Biochemist: The target is a bacterial RidA family protein, and the binder is a 69-residue minibinder.

Target sequence: MLDRYYLRPNDMWWRVENDELLYTPIVVVRGAEHSHVYLSGQLSRLPSGEVVGIGDMRAEIRQICENIKTGLNHVGATFDDVTRTATYVVAEHVEEYYAASAERFRYFKNVRPTSTVVPVVRLGKIECRVEIECEAIIESDRLPLEAMKQWMI

Starting binder: SERKREALERVIFLARQAGQAREAVAALRRERPDGDRDREDLKERLGEAESVVRYLRKLLERAIADYLA

Computed backbone of the complex, before any changes:
């Protein structure tokens, strides 16, 4: 039996268009022993929507990782639980991204998830050059179900 | 009943979120733009924040109806 939890925390950026939620920031699929965590792609945006680190790739990557940290914490996960990342980089900035990508190792200290890097024409916010989405797997008894209720859709 | 209690908790959580969204709109209305580009940026951000208020209002109304049913 699978439970699905859709979370919309107010300390993460999410967007409404035509008075409807455009996407869900966090989805958890809870199984008997293991739960799968899906985070929407993170940009270097504060919960207010403000962009951080314009022109500073290291700062951009750090803010993205802080946003991922916030999302993981809502579901009792850490960076050690992340199994997969996908990174989308504005094509003209790919070499700058690689030169700065070690900033992620402050967050991924103990494990290296699978990784895909894809150059793109642009991202959904023109000022942003990097977007990272990730998935995690945790033991189901680690989910803070009571705390999660406040953000469930 | 447990179902009724969970429905009430959802109303309370959505009401809190709707209040926070209205506060965000109020804060944006108090900002003083510096120039035409800043004025246009602030206008767009305000429109987005107001859409969030309307979205949360719809969810809250639905949750209240579910609680009272």

How does it sit?

Structural biologist: The structures and the effects on binding all come from computation, with nothing measured. Two binder helices meet the target. On helix 1, E9, R10, F13 and Q17 lie along the target's C-terminal stretch, K149 to M152, while Q17 and Q20 hydrogen-bond to its R8 and N10, respectively. On helix 2, V52 and Y55 rest against target loop residues including W14, V16 and L21, and R54 and K58 form salt bridges with the target's D19 and E20.

Biochemist: What happens with R to M at binder position 10 and K to Q at position 58?

Structural biologist: Predicted binding is reduced. In the parent sequence, R10 hydrogen-bonds to the target's M152 backbone and K58 pairs with its E20. Both replacements remove a positive charge, but the mutant has no reliable pose to show which matters.

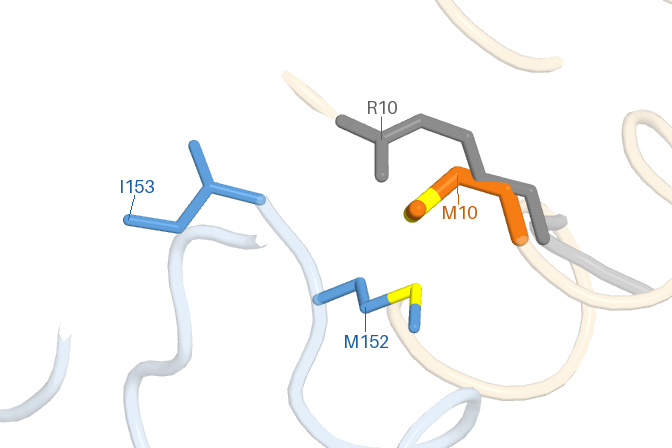
R to M at position 10, overlaid on the earlier pose near target M152 and I153, with the old side chain gray, the new orange and target residues blue. Each close-up shows one of several predicted models, with close polar atoms joined by dashes; some don't hold up in repeat predictions, and the text doesn't count them.

Biochemist: And R to K at position 10, with L to F at position 56?

Structural biologist: Predicted binding is essentially unchanged. K10 loses arginine's backbone hydrogen bond and only grazes the target's I153, while the larger F56 settles against its R8 and W14. The loss and gain may cancel.

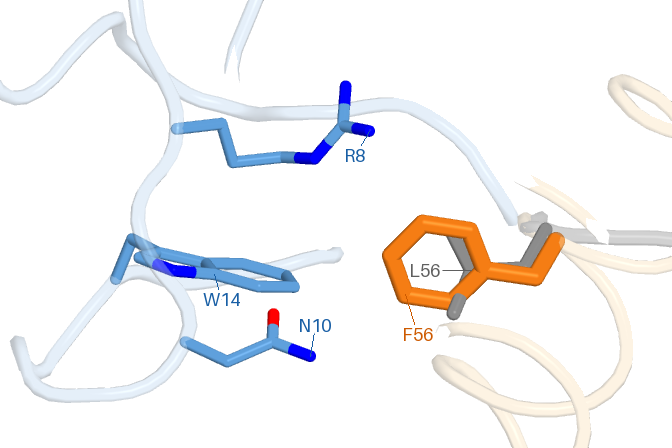
L to F at position 56, with target R8, N10 and W14.

Biochemist: What about E to N at position 9 and L to V at position 56?

Structural biologist: This mutant underperforms in silico and cannot be placed with confidence. Asparagine lacks the charge for E9's salt bridge to the target's K149, and valine shortens a side chain that only just reached its R8. Either could contribute.

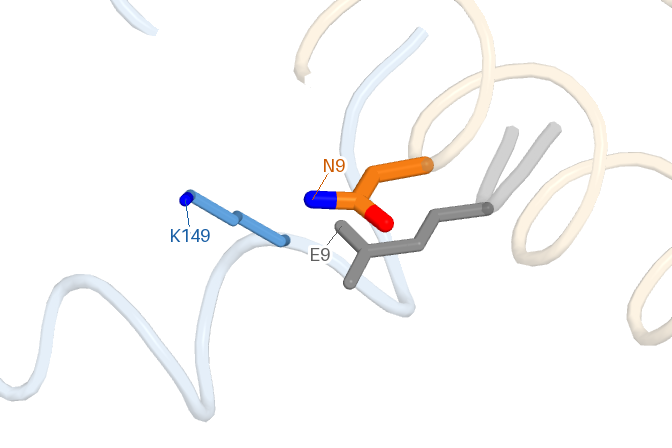
E to N at position 9, with target K149.

Biochemist: V to I at position 52, together with R to A at position 54?

Structural biologist: The modelled interaction stays about as strong. I52 keeps the target's W14 but loses V16, and A54 gives up the salt bridge to its D19. That bridge seems dispensable here, though new packing of the binder's L56 on target W14 may compensate.

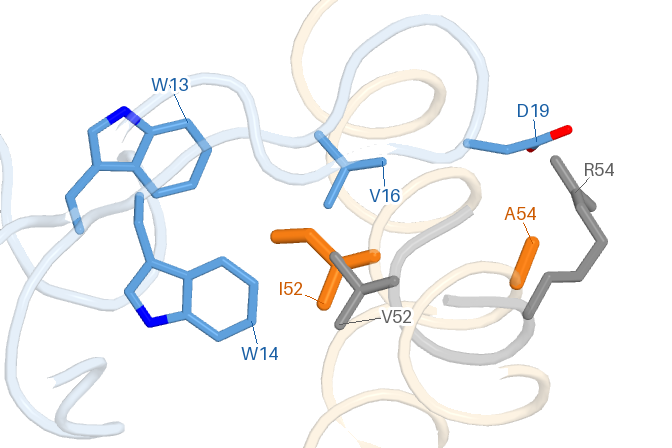
V to I at position 52 and R to A at position 54, with target W13, W14, V16 and D19.

Biochemist: How do Q to I at position 20 and K to L at position 58 fare?

Structural biologist: Predicted binding is weaker, with no dependable pose. Hydrocarbon side chains cannot reproduce Q20's hydrogen bond to the target's N10 or K58's polar bonds to its D19 and E20, which plausibly explains the decline.

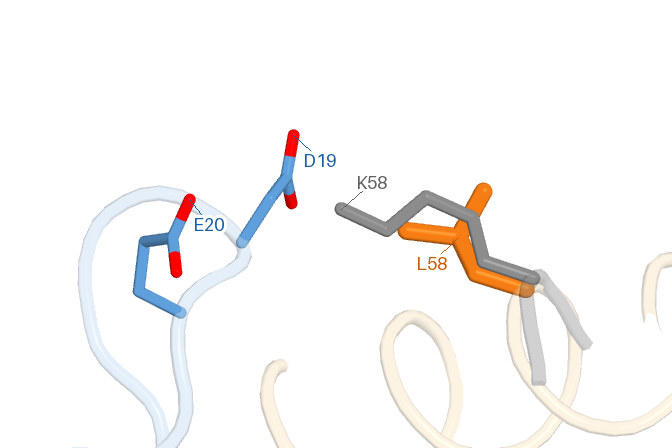
K to L at position 58, with target D19 and E20.

Biochemist: Suppose we take F to R at position 13 and E to Y at position 48.

Structural biologist: It performs about like the parent sequence in silico. R13 trades phenylalanine's packing on the target's K149 for a backbone hydrogen bond. Y48 lies against the target's W13 and R15, which glutamate hardly reached, and hydrogen-bonds to R15. Some helix 2 packing disappears, perhaps offsetting that.

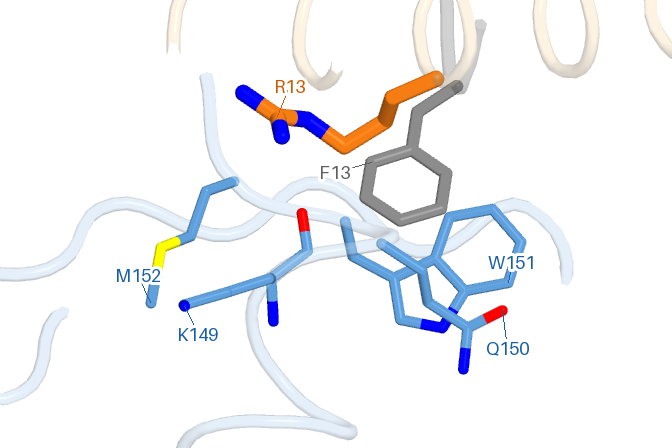
F to R at position 13, with target K149, Q150, W151 and M152.

Biochemist: What of R to V at position 10 and Q to R at position 20?

Structural biologist: The modelled interaction gets weaker, and the placement is uncertain. Valine cannot make R10's bond to the target's M152 backbone, and arginine may be too long to replace Q20 at the target's N10.

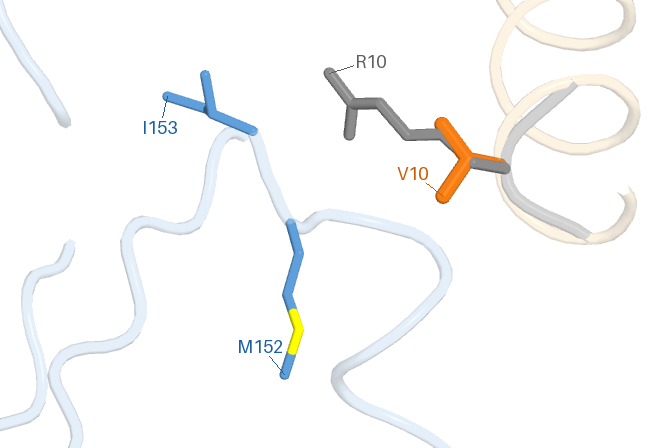
R to V at position 10, overlaid on the earlier pose, with target M152 and I153.

Biochemist: And E to Y at position 9, with E to N at position 48?

Structural biologist: Predicted binding is greatly improved, and this becomes the parent sequence. Where E48 only brushed the target, N48 packs on its W13 and hydrogen-bonds to the backbone of W14 and V16. A short amide can both donate and accept hydrogen bonds, which suits an exposed loop backbone. The binder's E44 also gains salt bridges to the target's R15 and R45. Y9 makes no lasting contact, and binder E6 takes over the bridge to target K149. The contacts point toward N48, although the replacements aren't separated.

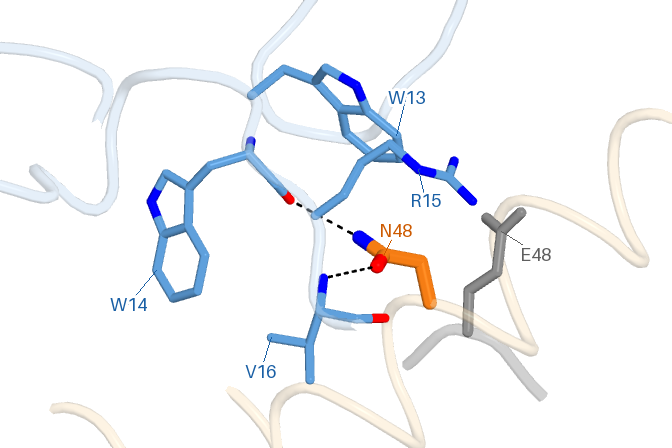
E to N at position 48, with target W13, W14, R15 and V16.

Biochemist: From there, Y to R at position 55 and L to T at position 56?

Structural biologist: Predicted binding is much weaker, and the binder shifts. Y55 had covered the target's W14, V16, E20 and L21. R55 instead reaches its M152 and I153 and sits close to R8, a like charge, while T56 hydrogen-bonds to target N10. Losing the aromatic packing probably outweighs these new bonds.

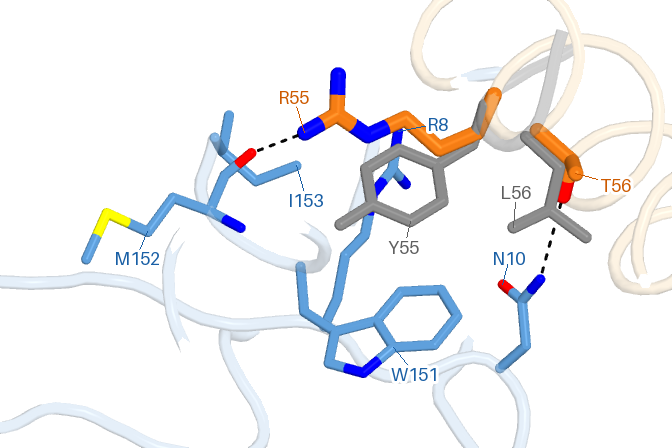
Y to R at position 55 and L to T at position 56, with the old binder overlaid on the new pose, near target R8, N10, W151, M152 and I153.

Biochemist: What about Y to E at position 9 and Q to N at position 17?

Structural biologist: The mutant outperforms the parent sequence in silico and succeeds it. The restored E9 reclaims the target's K149 from binder E6, despite the like charge of target E146 nearby. The shorter N17 keeps its contacts with the target's R8 and W151 but drops the bond to the Q150 backbone. Binder R10 gains a bond to the target's I153 backbone. Helix 1 may sit better, but neither replacement can take sole credit.

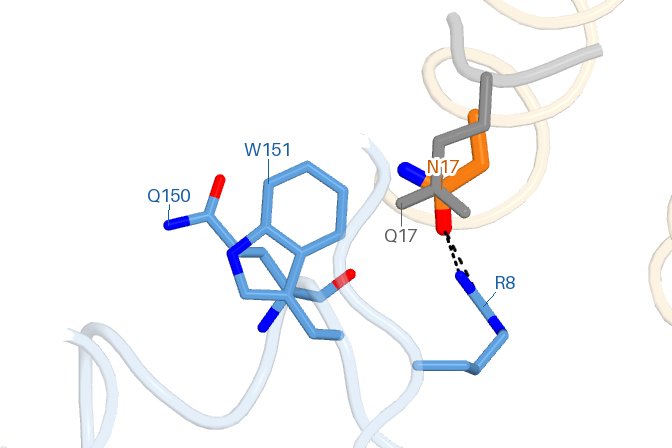
Q to N at position 17, with target R8, Q150 and W151.

Biochemist: R to F at position 10, plus N to P at position 48?

Structural biologist: Predicted binding is sharply reduced, and no trustworthy pose emerges. Neither new side chain can make the old hydrogen bonds to the target's backbone, at I153 for R10 and at W14 and V16 for N48. Proline may also distort helix 2.

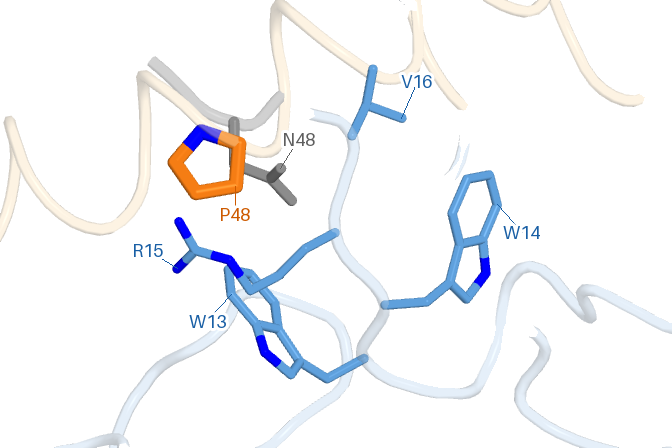
N to P at position 48, overlaid on the earlier pose, with target W13, W14, R15 and V16.

Biochemist: How about L to P at position 28 and Y to E at position 55?

Structural biologist: The modelled interaction gets far weaker, without a credible pose. L28 scarcely met the target's S48, so proline more likely acts by disrupting helix 1. Glutamate removes Y55's ring and could bring negative charge near the target's E20.

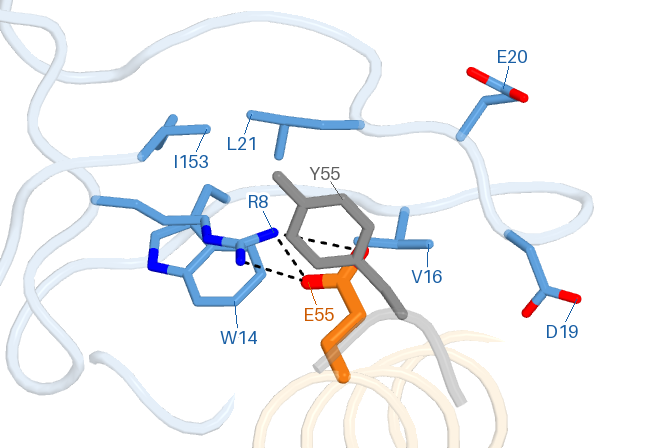
Y to E at position 55, with target R8, W14, V16, D19, E20, L21 and I153.

Biochemist: And E to L at position 9, with D to Y at position 41?

Structural biologist: It underperforms in silico. L9 leaves the target's K149 to binder E6. Y41 packs on the target's E50, V51 and K125 and hydrogen-bonds to nearby backbone, but sacrifices D41's salt bridge to K125. The two original charge pairs may be worth more than the added packing.

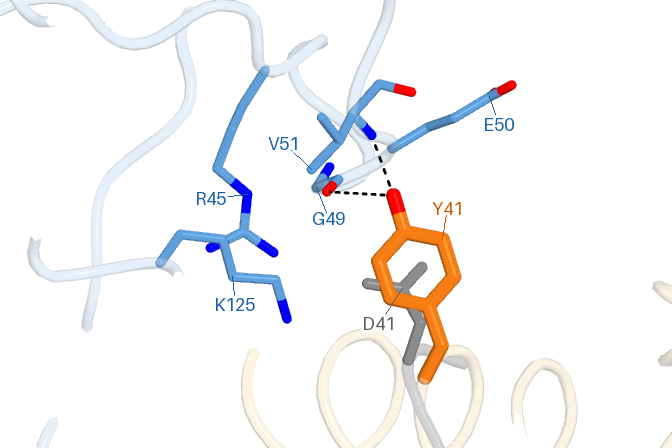
D to Y at position 41, with target R45, G49, E50, V51 and K125.

Biochemist: What follows from E to Y at position 44 and N to Y at position 48?

Structural biologist: Predicted binding is far weaker, and the binder finds no convincing position. E44 had paired with the target's R15, R45 and K125, a positive cluster suited to a carboxylate. Tyrosine removes that charge, and at 48 it probably cannot copy asparagine's backbone bonds.

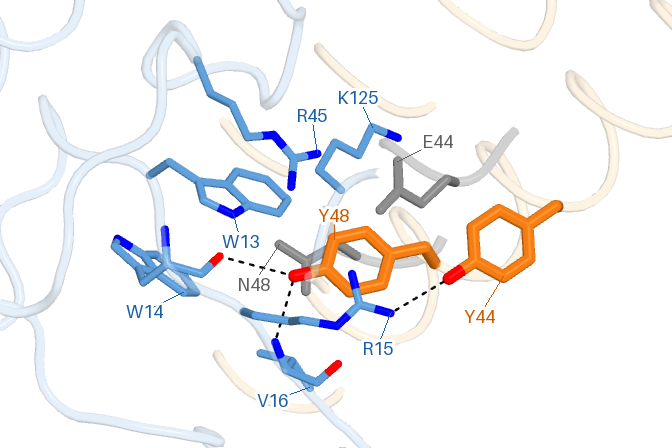
N to Y at position 48 and E to Y at position 44, with target W13, W14, R15, V16, R45 and K125.

Biochemist: F to R at position 13, combined with Q to R at position 20?

Structural biologist: This mutant underperforms by a wide margin in silico. R13 retains the packing on the target's K149 and Q150, but R20 abandons its N10 for W151. Binder E9 loses its salt bridge and R10 its backbone bond. R13 was tolerated earlier, so suspicion leans toward R20 or the combined positive charge.

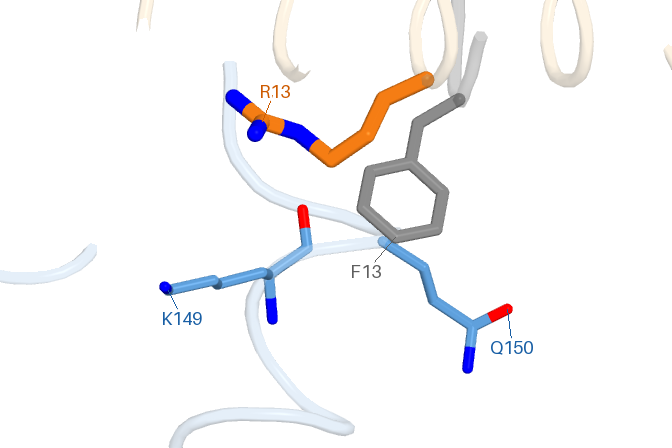
F to R at position 13, with target K149 and Q150.

Biochemist: What about V to L at position 52 and L to F at position 56?

Structural biologist: Predicted binding is greatly reduced, leaving the pose unresolved. V52 had rested on the target's W14 and V16, and L56 on its R8. Two larger side chains may crowd that surface, although F56 was accepted in an earlier background.

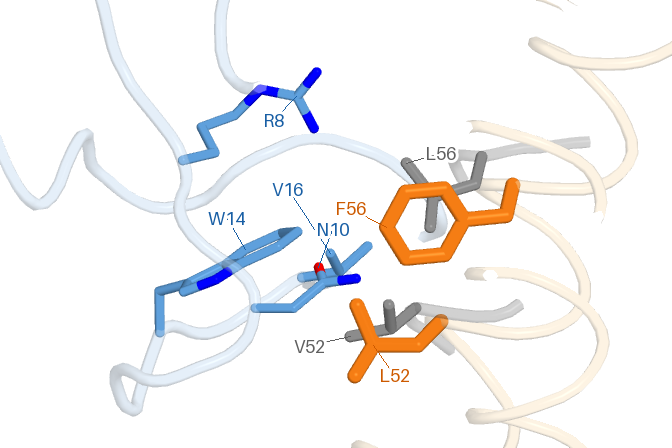
V to L at position 52 and L to F at position 56, with target R8, N10, W14 and V16.

Biochemist: And F to N at position 13, with R to T at position 45?

Structural biologist: The modelled interaction gets much weaker. N13 exchanges packing on the target's K149 for a backbone hydrogen bond. T45 keeps the target's G49 and picks up W13, but loses E50. Smaller side chains may bury less surface, yet the contacts hardly explain so large a drop.

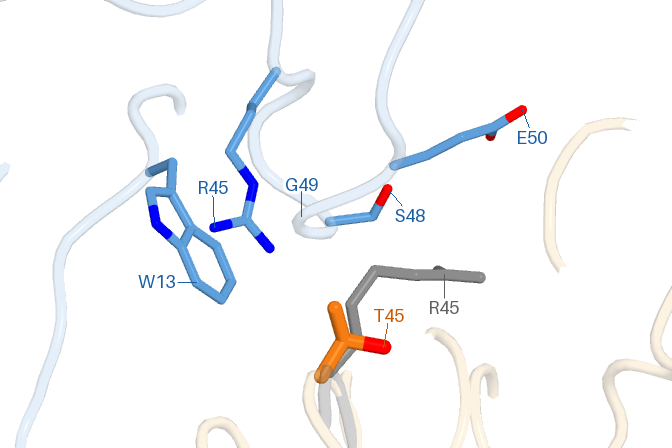
R to T at binder position 45, with target W13, R45, S48, G49 and E50.

Biochemist: How do Q to R at position 20 and S to E at position 51 fare?

Structural biologist: Predicted binding is far weaker. R20 loses the hydrogen bond to the target's N10, and binder R10, N17 and K58 each lose one too. E51 packs on the target's V16 as serine did, but brings negative charge toward its acidic loop. Every mutant with R20 has done worse computationally, though always alongside another replacement.

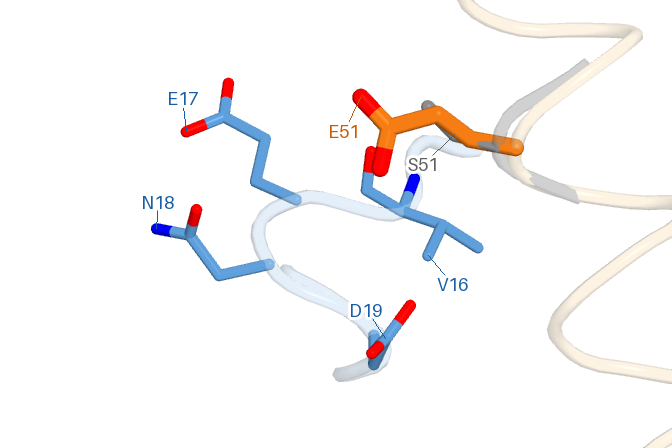
S to E at position 51, with target V16, E17, N18 and D19.

Biochemist: What about N to D at position 17 and R to Y at position 45?

Structural biologist: Predicted binding is reduced. D17 turns the hydrogen bond with the target's R8 into a salt bridge but loses the packing on W151. Y45 lies on the target's G49 and E50 as arginine did, without a positive charge to complement E50. Either loss could outweigh the new bridge.

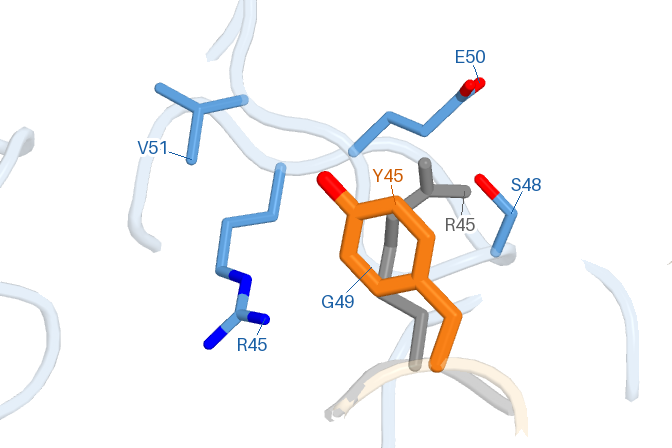
R to Y at binder position 45, with target R45, S48, G49, E50 and V51.

Biochemist: Which design comes out best overall?

Structural biologist: The one carrying E to N at position 48 and Q to N at position 17, with position 9 back at glutamate. It far outperforms the start in silico, with a confidently predicted interface.

Its sequence: SERKREALERVIFLARNAGQAREAVAALRRERPDGDRDREDLKERLGNAESVVRYLRKLLERAIADYLA

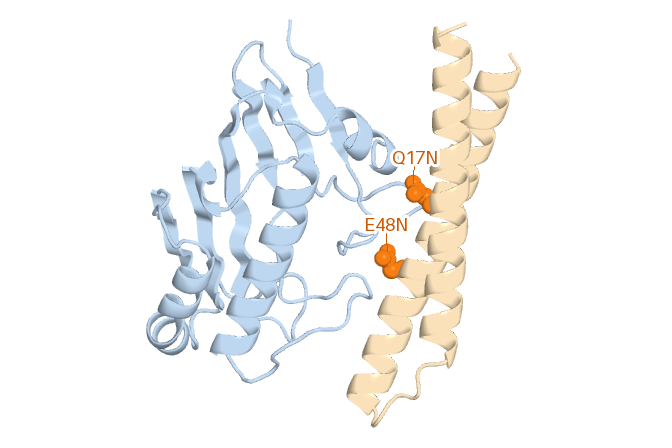
The final complex, with the target pale blue, the binder pale orange and side chains that differ from the start as orange spheres.

Biochemist: So what does this target want from a binder?

Structural biologist: On helix 2, the predictions favor a small amide at 48 for the target's W14 and V16 backbone, and acids at 41 and 44 for its basic residues. They favor compact valine at 52 and aromatic tyrosine at 55 against the target's W14 and V16, leucine at 56 against its R8, and lysine at 58 for its E20.

On helix 1, they favor glutamate at 9 and phenylalanine at 13 by the target's K149, arginine at 10 for its C-terminal backbone, and neutral amides at 17 and 20 for its R8 and N10.

The replacements came in pairs, so these preferences are inferred. The predictions argue against helix prolines, a charge at 55, arginine at 20, enlarging 52 and 56 together, and trading well-placed polar contacts for hydrophobic bulk.